User: The target is inorganic diphosphatase from Thermococcaceae. How can a nanobody cover a site where hydrophobic side chains lie among charged ones that are costly to take out of water?

Target sequence: MAGWKEVLKREGIIEVGDFVIEVSIDSECPCRDDTLYPAVLIYDLKNEEIYYLDEPFEPVSNFKEAVEQVFKWFEKYKTGERPIMKRSPKKEAPEEVVRRFLESIKSLE

Starting nanobody: QWQLVESGGGLVQAGGSLRLSCTASGFSSRIILMGWYRQTAGNEREWVALINRSGRTIYADSVKGRFTISRDNAKNTVYLQMNSLKPEDTAVYYCTAFVFDPVNGEPSVYWGQGTPVTVSS

Advisor: The site lies largely on strands, where aliphatic residues and tyrosines mix with glutamates, so both shape and charge need accommodating. Every effect described here rests on a model's assessment of a predicted interface, so structures and outcomes are computed, not measured.

User: With the start as the incumbent, the best design so far, what do the binder changes L33T, E106Q and V109N do?

Advisor: Predicted affinity falls. T33 in CDR1 adds a hydrogen bond to target Y43, and N109 in CDR3 bonds to the backbone of target E48. However, Q106 leaves target S88, binder I32 leaves target Y43, and binder Y37 and L50 lose their hold on target L45. The new bonds apparently cannot repay those losses.

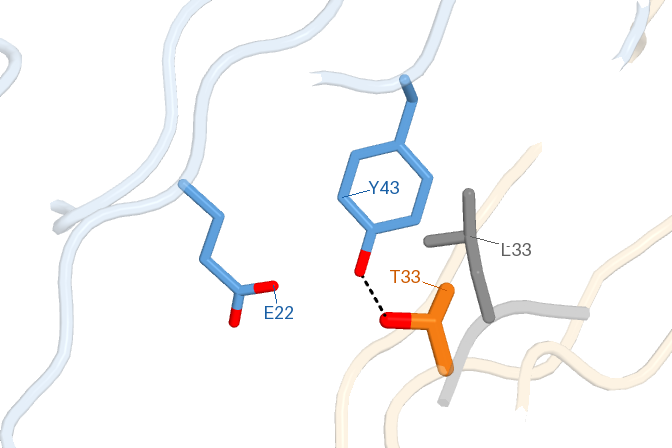
L33T beside target E22 and Y43, with the old side chain gray, the new one orange and target residues blue. Here and below, any dashes link polar atoms that lie close in one sampled model; the description keeps to bonds found in a majority of the models.

User: What about G105R in CDR3?

Advisor: Predicted affinity stays about level. Glycine has no stable contact, while arginine rests against target Y52 without evident benefit. The incumbent stays.

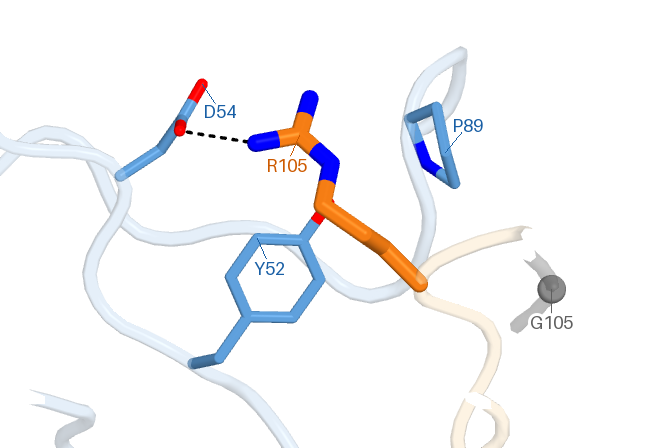
G105R near target Y52, D54 and P89, with the old binder laid onto the new pose.

User: And L33M, N52R and F98V together?

Advisor: The calculation strongly disfavors them. In the incumbent, L33 and F98 lie against target Y43, F98 also meets target I50, and N52 in CDR2 hydrogen-bonds to target E22. The variant cannot be placed reliably, and no single change can be blamed.

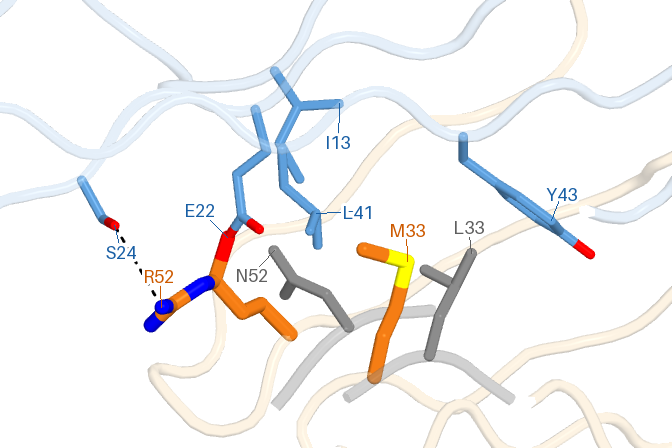
N52R and L33M near target I13, E22 and Y43.

User: How do I58W, P102A and E106T fare?

Advisor: Predicted affinity falls sharply. Originally, I58 in CDR2 touches target V20, while in CDR3, P102 grazes target Y52 and P89 and E106 meets target S88. Tryptophan might be too bulky, but with three changes and no dependable structure, that is a guess.

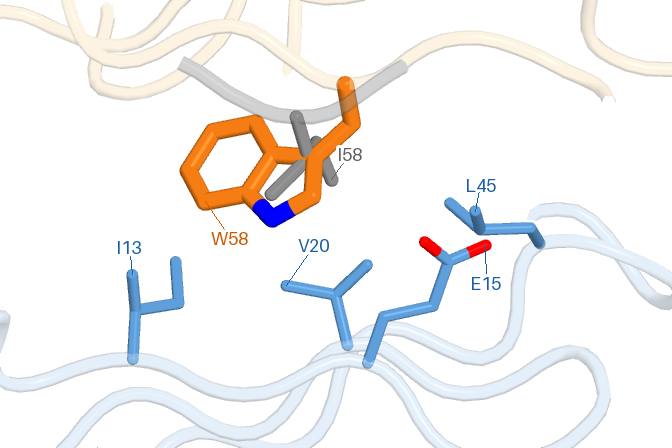
I58W among target I13, E15, V20 and L45.

User: What happens with R56S, F100M and V109R?

Advisor: They are predicted to diminish binding. R56 in CDR2 had reached target I13 and hydrogen-bonded to the backbone of target E11, and F100 in CDR3 had covered target L41, I50 and Y52. V109 only brushed target E48. Lost packing may be responsible, though the variant's placement is uncertain.

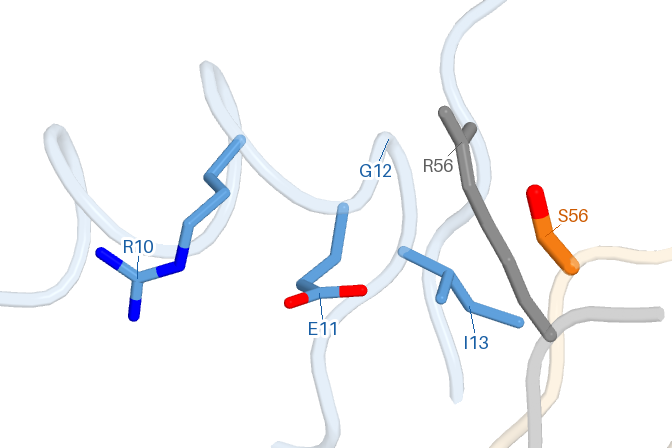
R56S near target E11 and I13.

User: What of L33D, F100L and P107D?

Advisor: Predicted affinity drops steeply, and no convincing binding mode emerges. The original residues all meet hydrophobic or aromatic target side chains, and P107 also makes a backbone hydrogen bond with target R87. Two new carboxylates plausibly suit this greasy, acidic surface poorly.

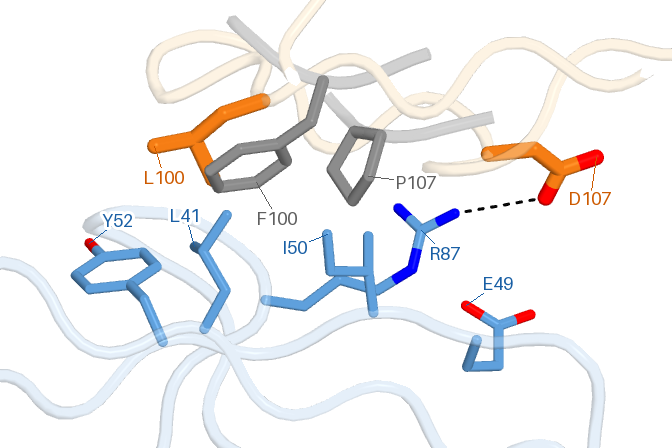
F100L and P107D near target L41, I50, Y52 and R87.

User: Suppose the changes are I32L, L33D and F98R?

Advisor: This variant is heavily disfavored by the calculation. All three original side chains gather around target Y43. The new contacts are unresolved, but burying charges against that ring would probably be expensive.

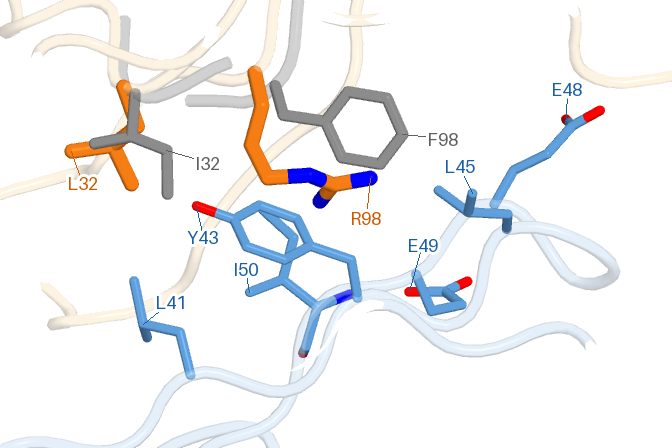
F98R and I32L near target L41, Y43 and I50, with the variant laid onto the earlier design's pose.

User: What does F98L do alone?

Advisor: Predicted binding is essentially unchanged, so the incumbent remains. Like phenylalanine, leucine reaches from CDR3 to target Y43 and I50. Its neighbors adjust: binder I32 and L33 leave target Y43, and binder Y37 moves its hydrogen bond there from target L45. An aromatic ring seems dispensable here if hydrophobic bulk remains.

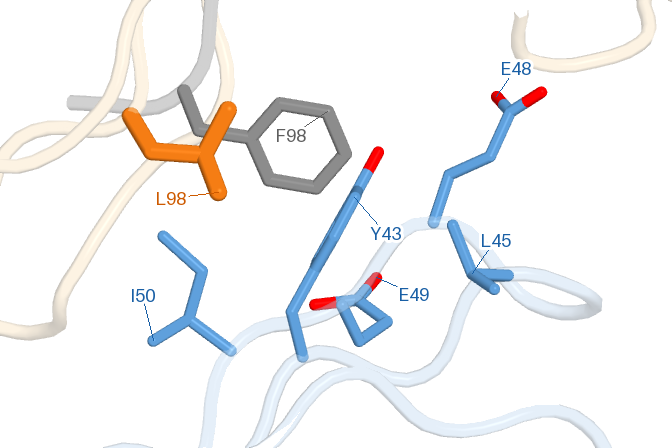
F98L beside target Y43, L45 and I50.

User: And L50I, F98R and V109I?

Advisor: Predicted affinity falls a long way, leaving no trustworthy complex. Binder L50 normally meets target L45, and V109 is marginal. Arginine replacing the hydrophobic F98 is a reasonable suspect, although this variant does not isolate it.

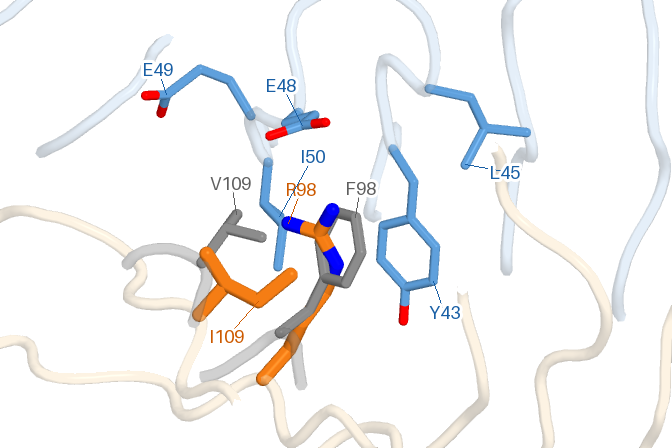
F98R and V109I near target Y43, E48 and I50.

User: How about R56T, F100Y and P102R?

Advisor: The calculation shows no real preference, and the incumbent stays. T56 keeps target I13 but loses E11, Y100 retains only target L41, and R102 skims target E28. Either the lost contacts matter little or the changes offset one another.

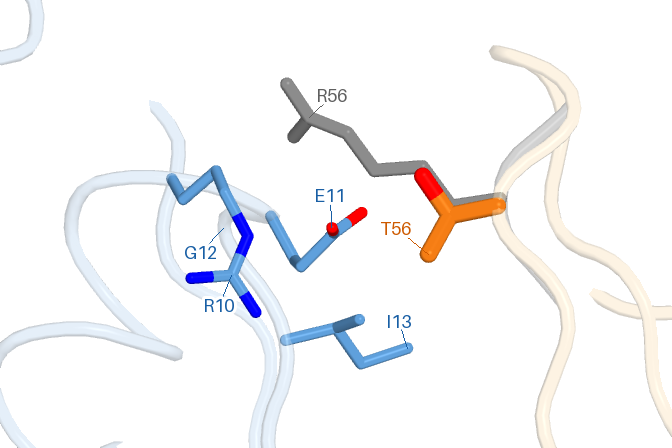
R56T near target E11 and I13.

User: What comes of I32D, Y59R and P102L?

Advisor: Predicted affinity rises greatly, making this the incumbent. Where proline hardly reached the target, L102 settles against its Y52, S88 and P89. Binder E106 gains a salt bridge to target R87, while P107 stops packing there. D32 loosens contact with target Y43, and R59, like the tyrosine before it, only grazes target E15. Better CDR3 packing is a plausible explanation, but the three changes share the credit.

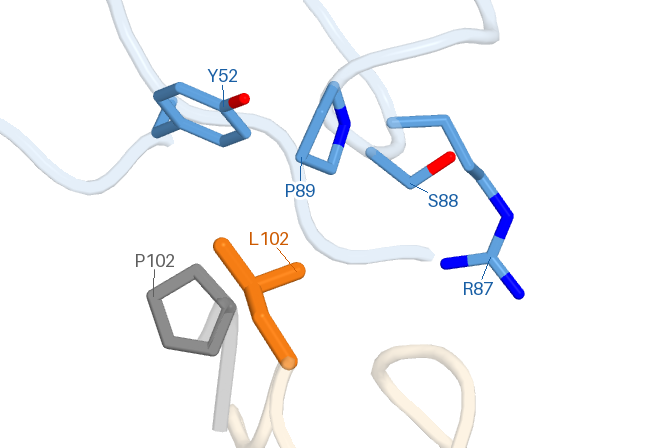
P102L beside target Y52, R87, S88 and P89.

User: On that background, what does F98R alone do?

Advisor: It is predicted to diminish binding severely. F98 sits among target Y43, L45 and I50, and with arginine the model finds no reliable arrangement. Since leucine was tolerated earlier, the likely problem is placing a charge in a hydrophobic patch.

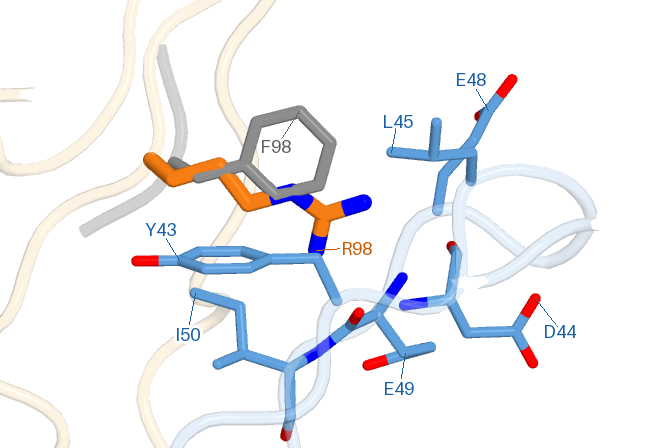
F98R near target Y43, L45 and I50, with the variant laid onto the earlier design's pose.

User: And L33I in CDR1?

Advisor: Predicted affinity falls. Both isomers touch target Y43, so the contacts do not explain the difference. Branching next to the backbone may fit less well.

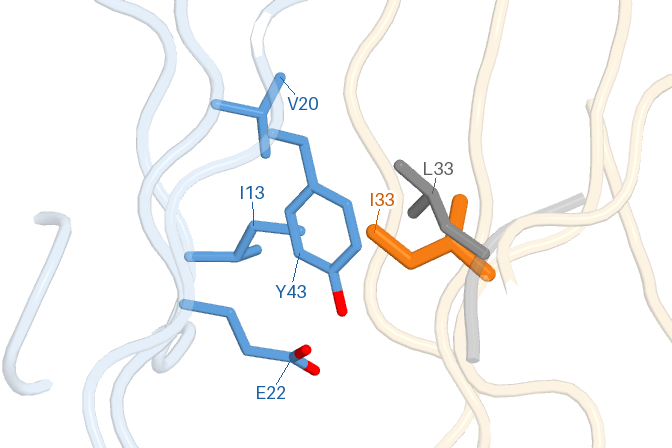
L33I near target V20, E22 and Y43.

User: What about D32F, R59H and F98L?

Advisor: The calculation disfavors them by a wide margin. F32 reaches target L41 and I50, but H59 drifts from target E15 and L98 lacks phenylalanine's contact with target L45. Binder Y37 and L50 engage target Y43 as L33 leaves it, while binder L50 loses target L45 and L102 loses target S88. The added hydrophobic bulk may rearrange the interface instead of reinforcing it.

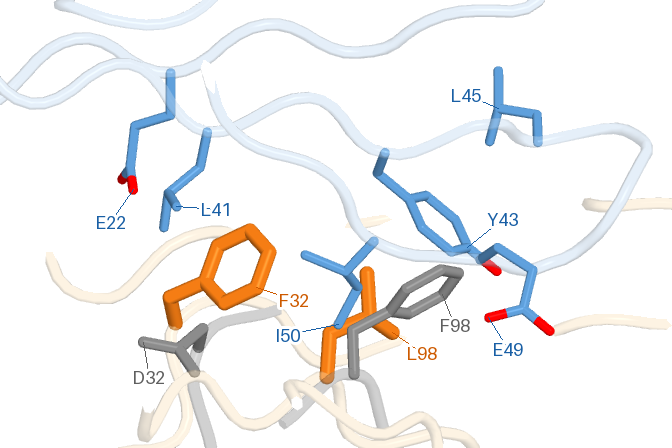
F98L and D32F near target L41, Y43, L45 and I50.

User: How do R56V, L102R and G105S fare?

Advisor: They are predicted to boost binding, and all carry forward. V56 touches target E11 and I13, where the incumbent's arginine met only E11. R102 trades leucine's packing for a salt bridge with target D26, and S105, unlike glycine, lies against target Y52 and P89. Binder E106 loses its salt bridges to target R87 and K91. Serine may cover what leucine vacates, though the contributions cannot be separated.

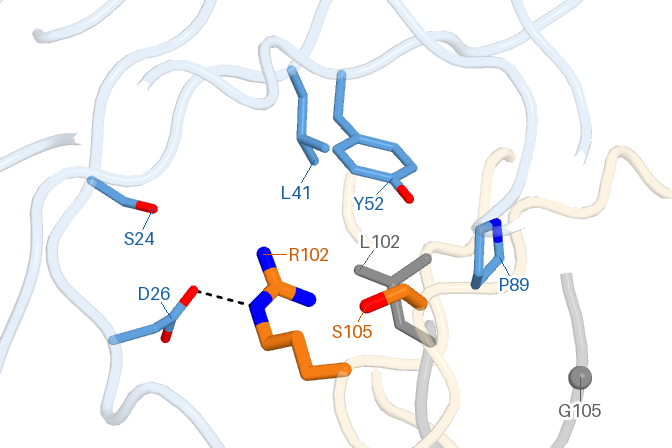
L102R and G105S near target D26, Y52 and P89, with the old binder laid onto the new pose.

User: What does N52D do in CDR2?

Advisor: Predicted affinity falls. Contact with target I13 survives, but the hydrogen bond to target E22 gives way to two neighboring negative charges. Because the side chains are nearly the same shape, the lost donor and added repulsion are the likely causes.

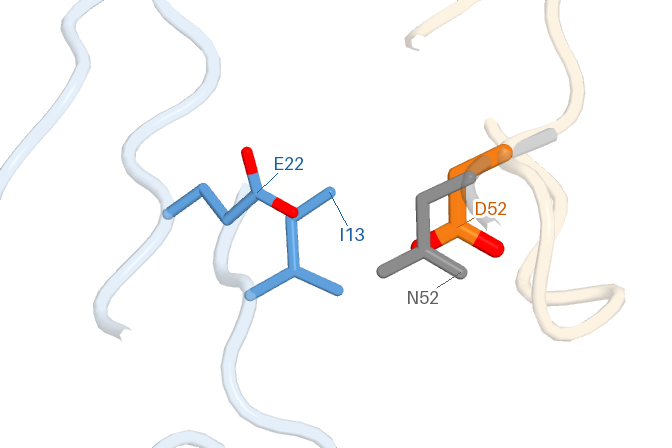
N52D beside target I13 and E22.

User: And L50N, F98S and P107L?

Advisor: Predicted binding weakens drastically, with no credible docking arrangement. In the incumbent, binder L50 covers target L45, F98 covers target Y43 and I50, and P107 meets target I50 and R87. The two polar replacements probably strip away central hydrophobic packing.

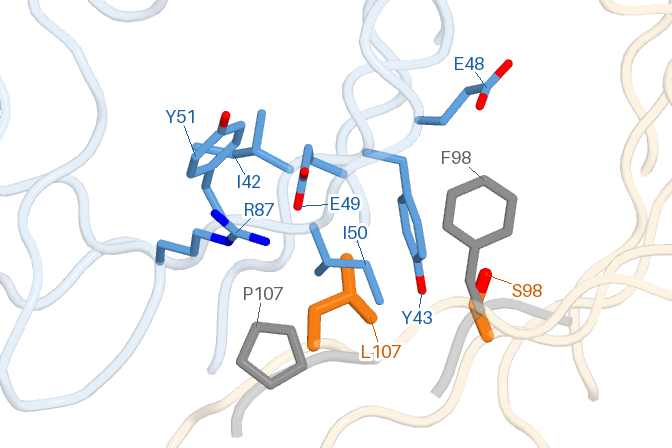
F98S and P107L near target Y43, I50 and R87, with the variant laid onto the earlier design's pose.

User: What happens with I58F?

Advisor: The calculation favors it, and it joins the incumbent. Isoleucine reached only target V20, whereas phenylalanine also spreads over target I13, I14 and E15. The broad ring seems to cover this strand better, even though binder D32 now lies near the like-charged target E22. Tryptophan here was disfavored only in combination, so any size limit remains uncertain.

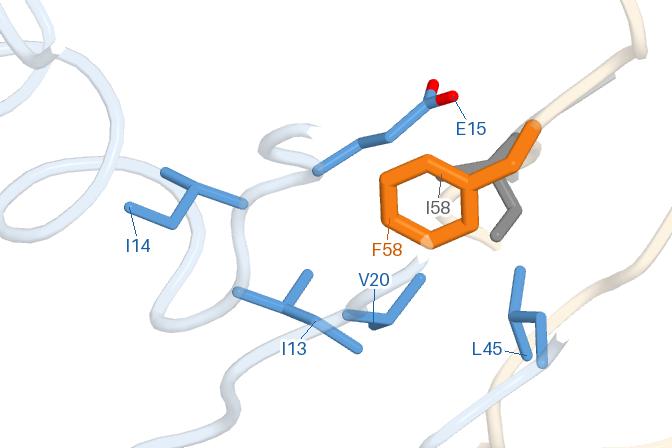
I58F among target I13, I14, E15 and V20.

User: What about F100L, N104M and P107Q in CDR3?

Advisor: Predicted affinity falls. L100 keeps target Y52 but exchanges L41 for I50, M104 loses a glancing contact with target P89, and Q107 makes a backbone hydrogen bond with target R87 in place of proline's packing. Binder F98 also leaves target I50, and S105 leaves target Y52. New contacts elsewhere, including binder D32 against target L41, apparently do not compensate.

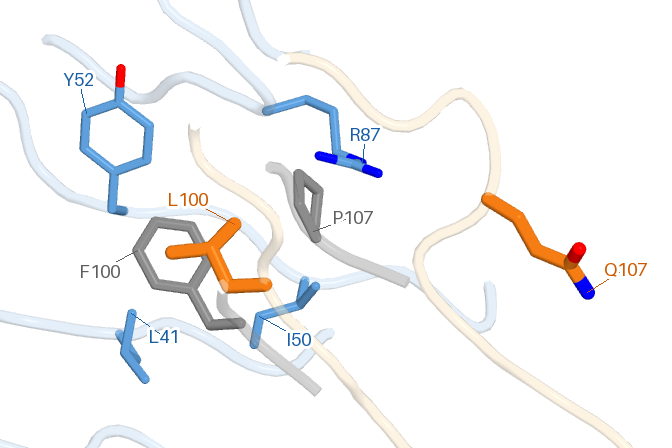
F100L and P107Q near target L41, I50, Y52 and R87.

User: Which design is best overall?

Advisor: The incumbent carrying I32D, R56V, I58F, Y59R, P102R and G105S. Its predicted affinity is far above the start's, and its interface is modelled with confidence.

Final sequence: QWQLVESGGGLVQAGGSLRLSCTASGFSSRIDLMGWYRQTAGNEREWVALINRSGVTFRADSVKGRFTISRDNAKNTVYLQMNSLKPEDTAVYYCTAFVFDRVNSEPSVYWGQGTPVTVSS

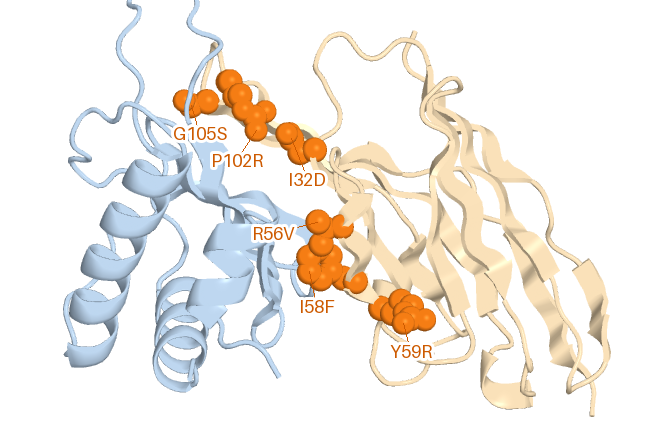
The final complex, with the target pale blue, the binder pale orange and side chains that differ from the start as orange spheres.

User: So what does this target want from a binder?

Advisor: The predictions favor a hydrophobic center: binder L33 and F98 on target Y43, binder W47 and L50 on target L45, and binder F98, F100 and P107 across target L41, I50 and Y52. Leucine can stand in at binder position 98 in the starting design, and is preferred over isoleucine at 33. In CDR2, they favor phenylalanine at 58 and a neutral hydrogen-bond donor at 52, facing target E22. Binder Y37 and R45 supply polar anchors to the target's L45 backbone and E48.

Around that center, the predictions favor binder V56, S105 and either leucine or arginine at 102, though these, like D32 and R59, are supported only in combinations. They argue against arginine at 98, a negative charge at 52, and combinations that trade central hydrophobic packing for polar groups, even when those groups add hydrogen bonds.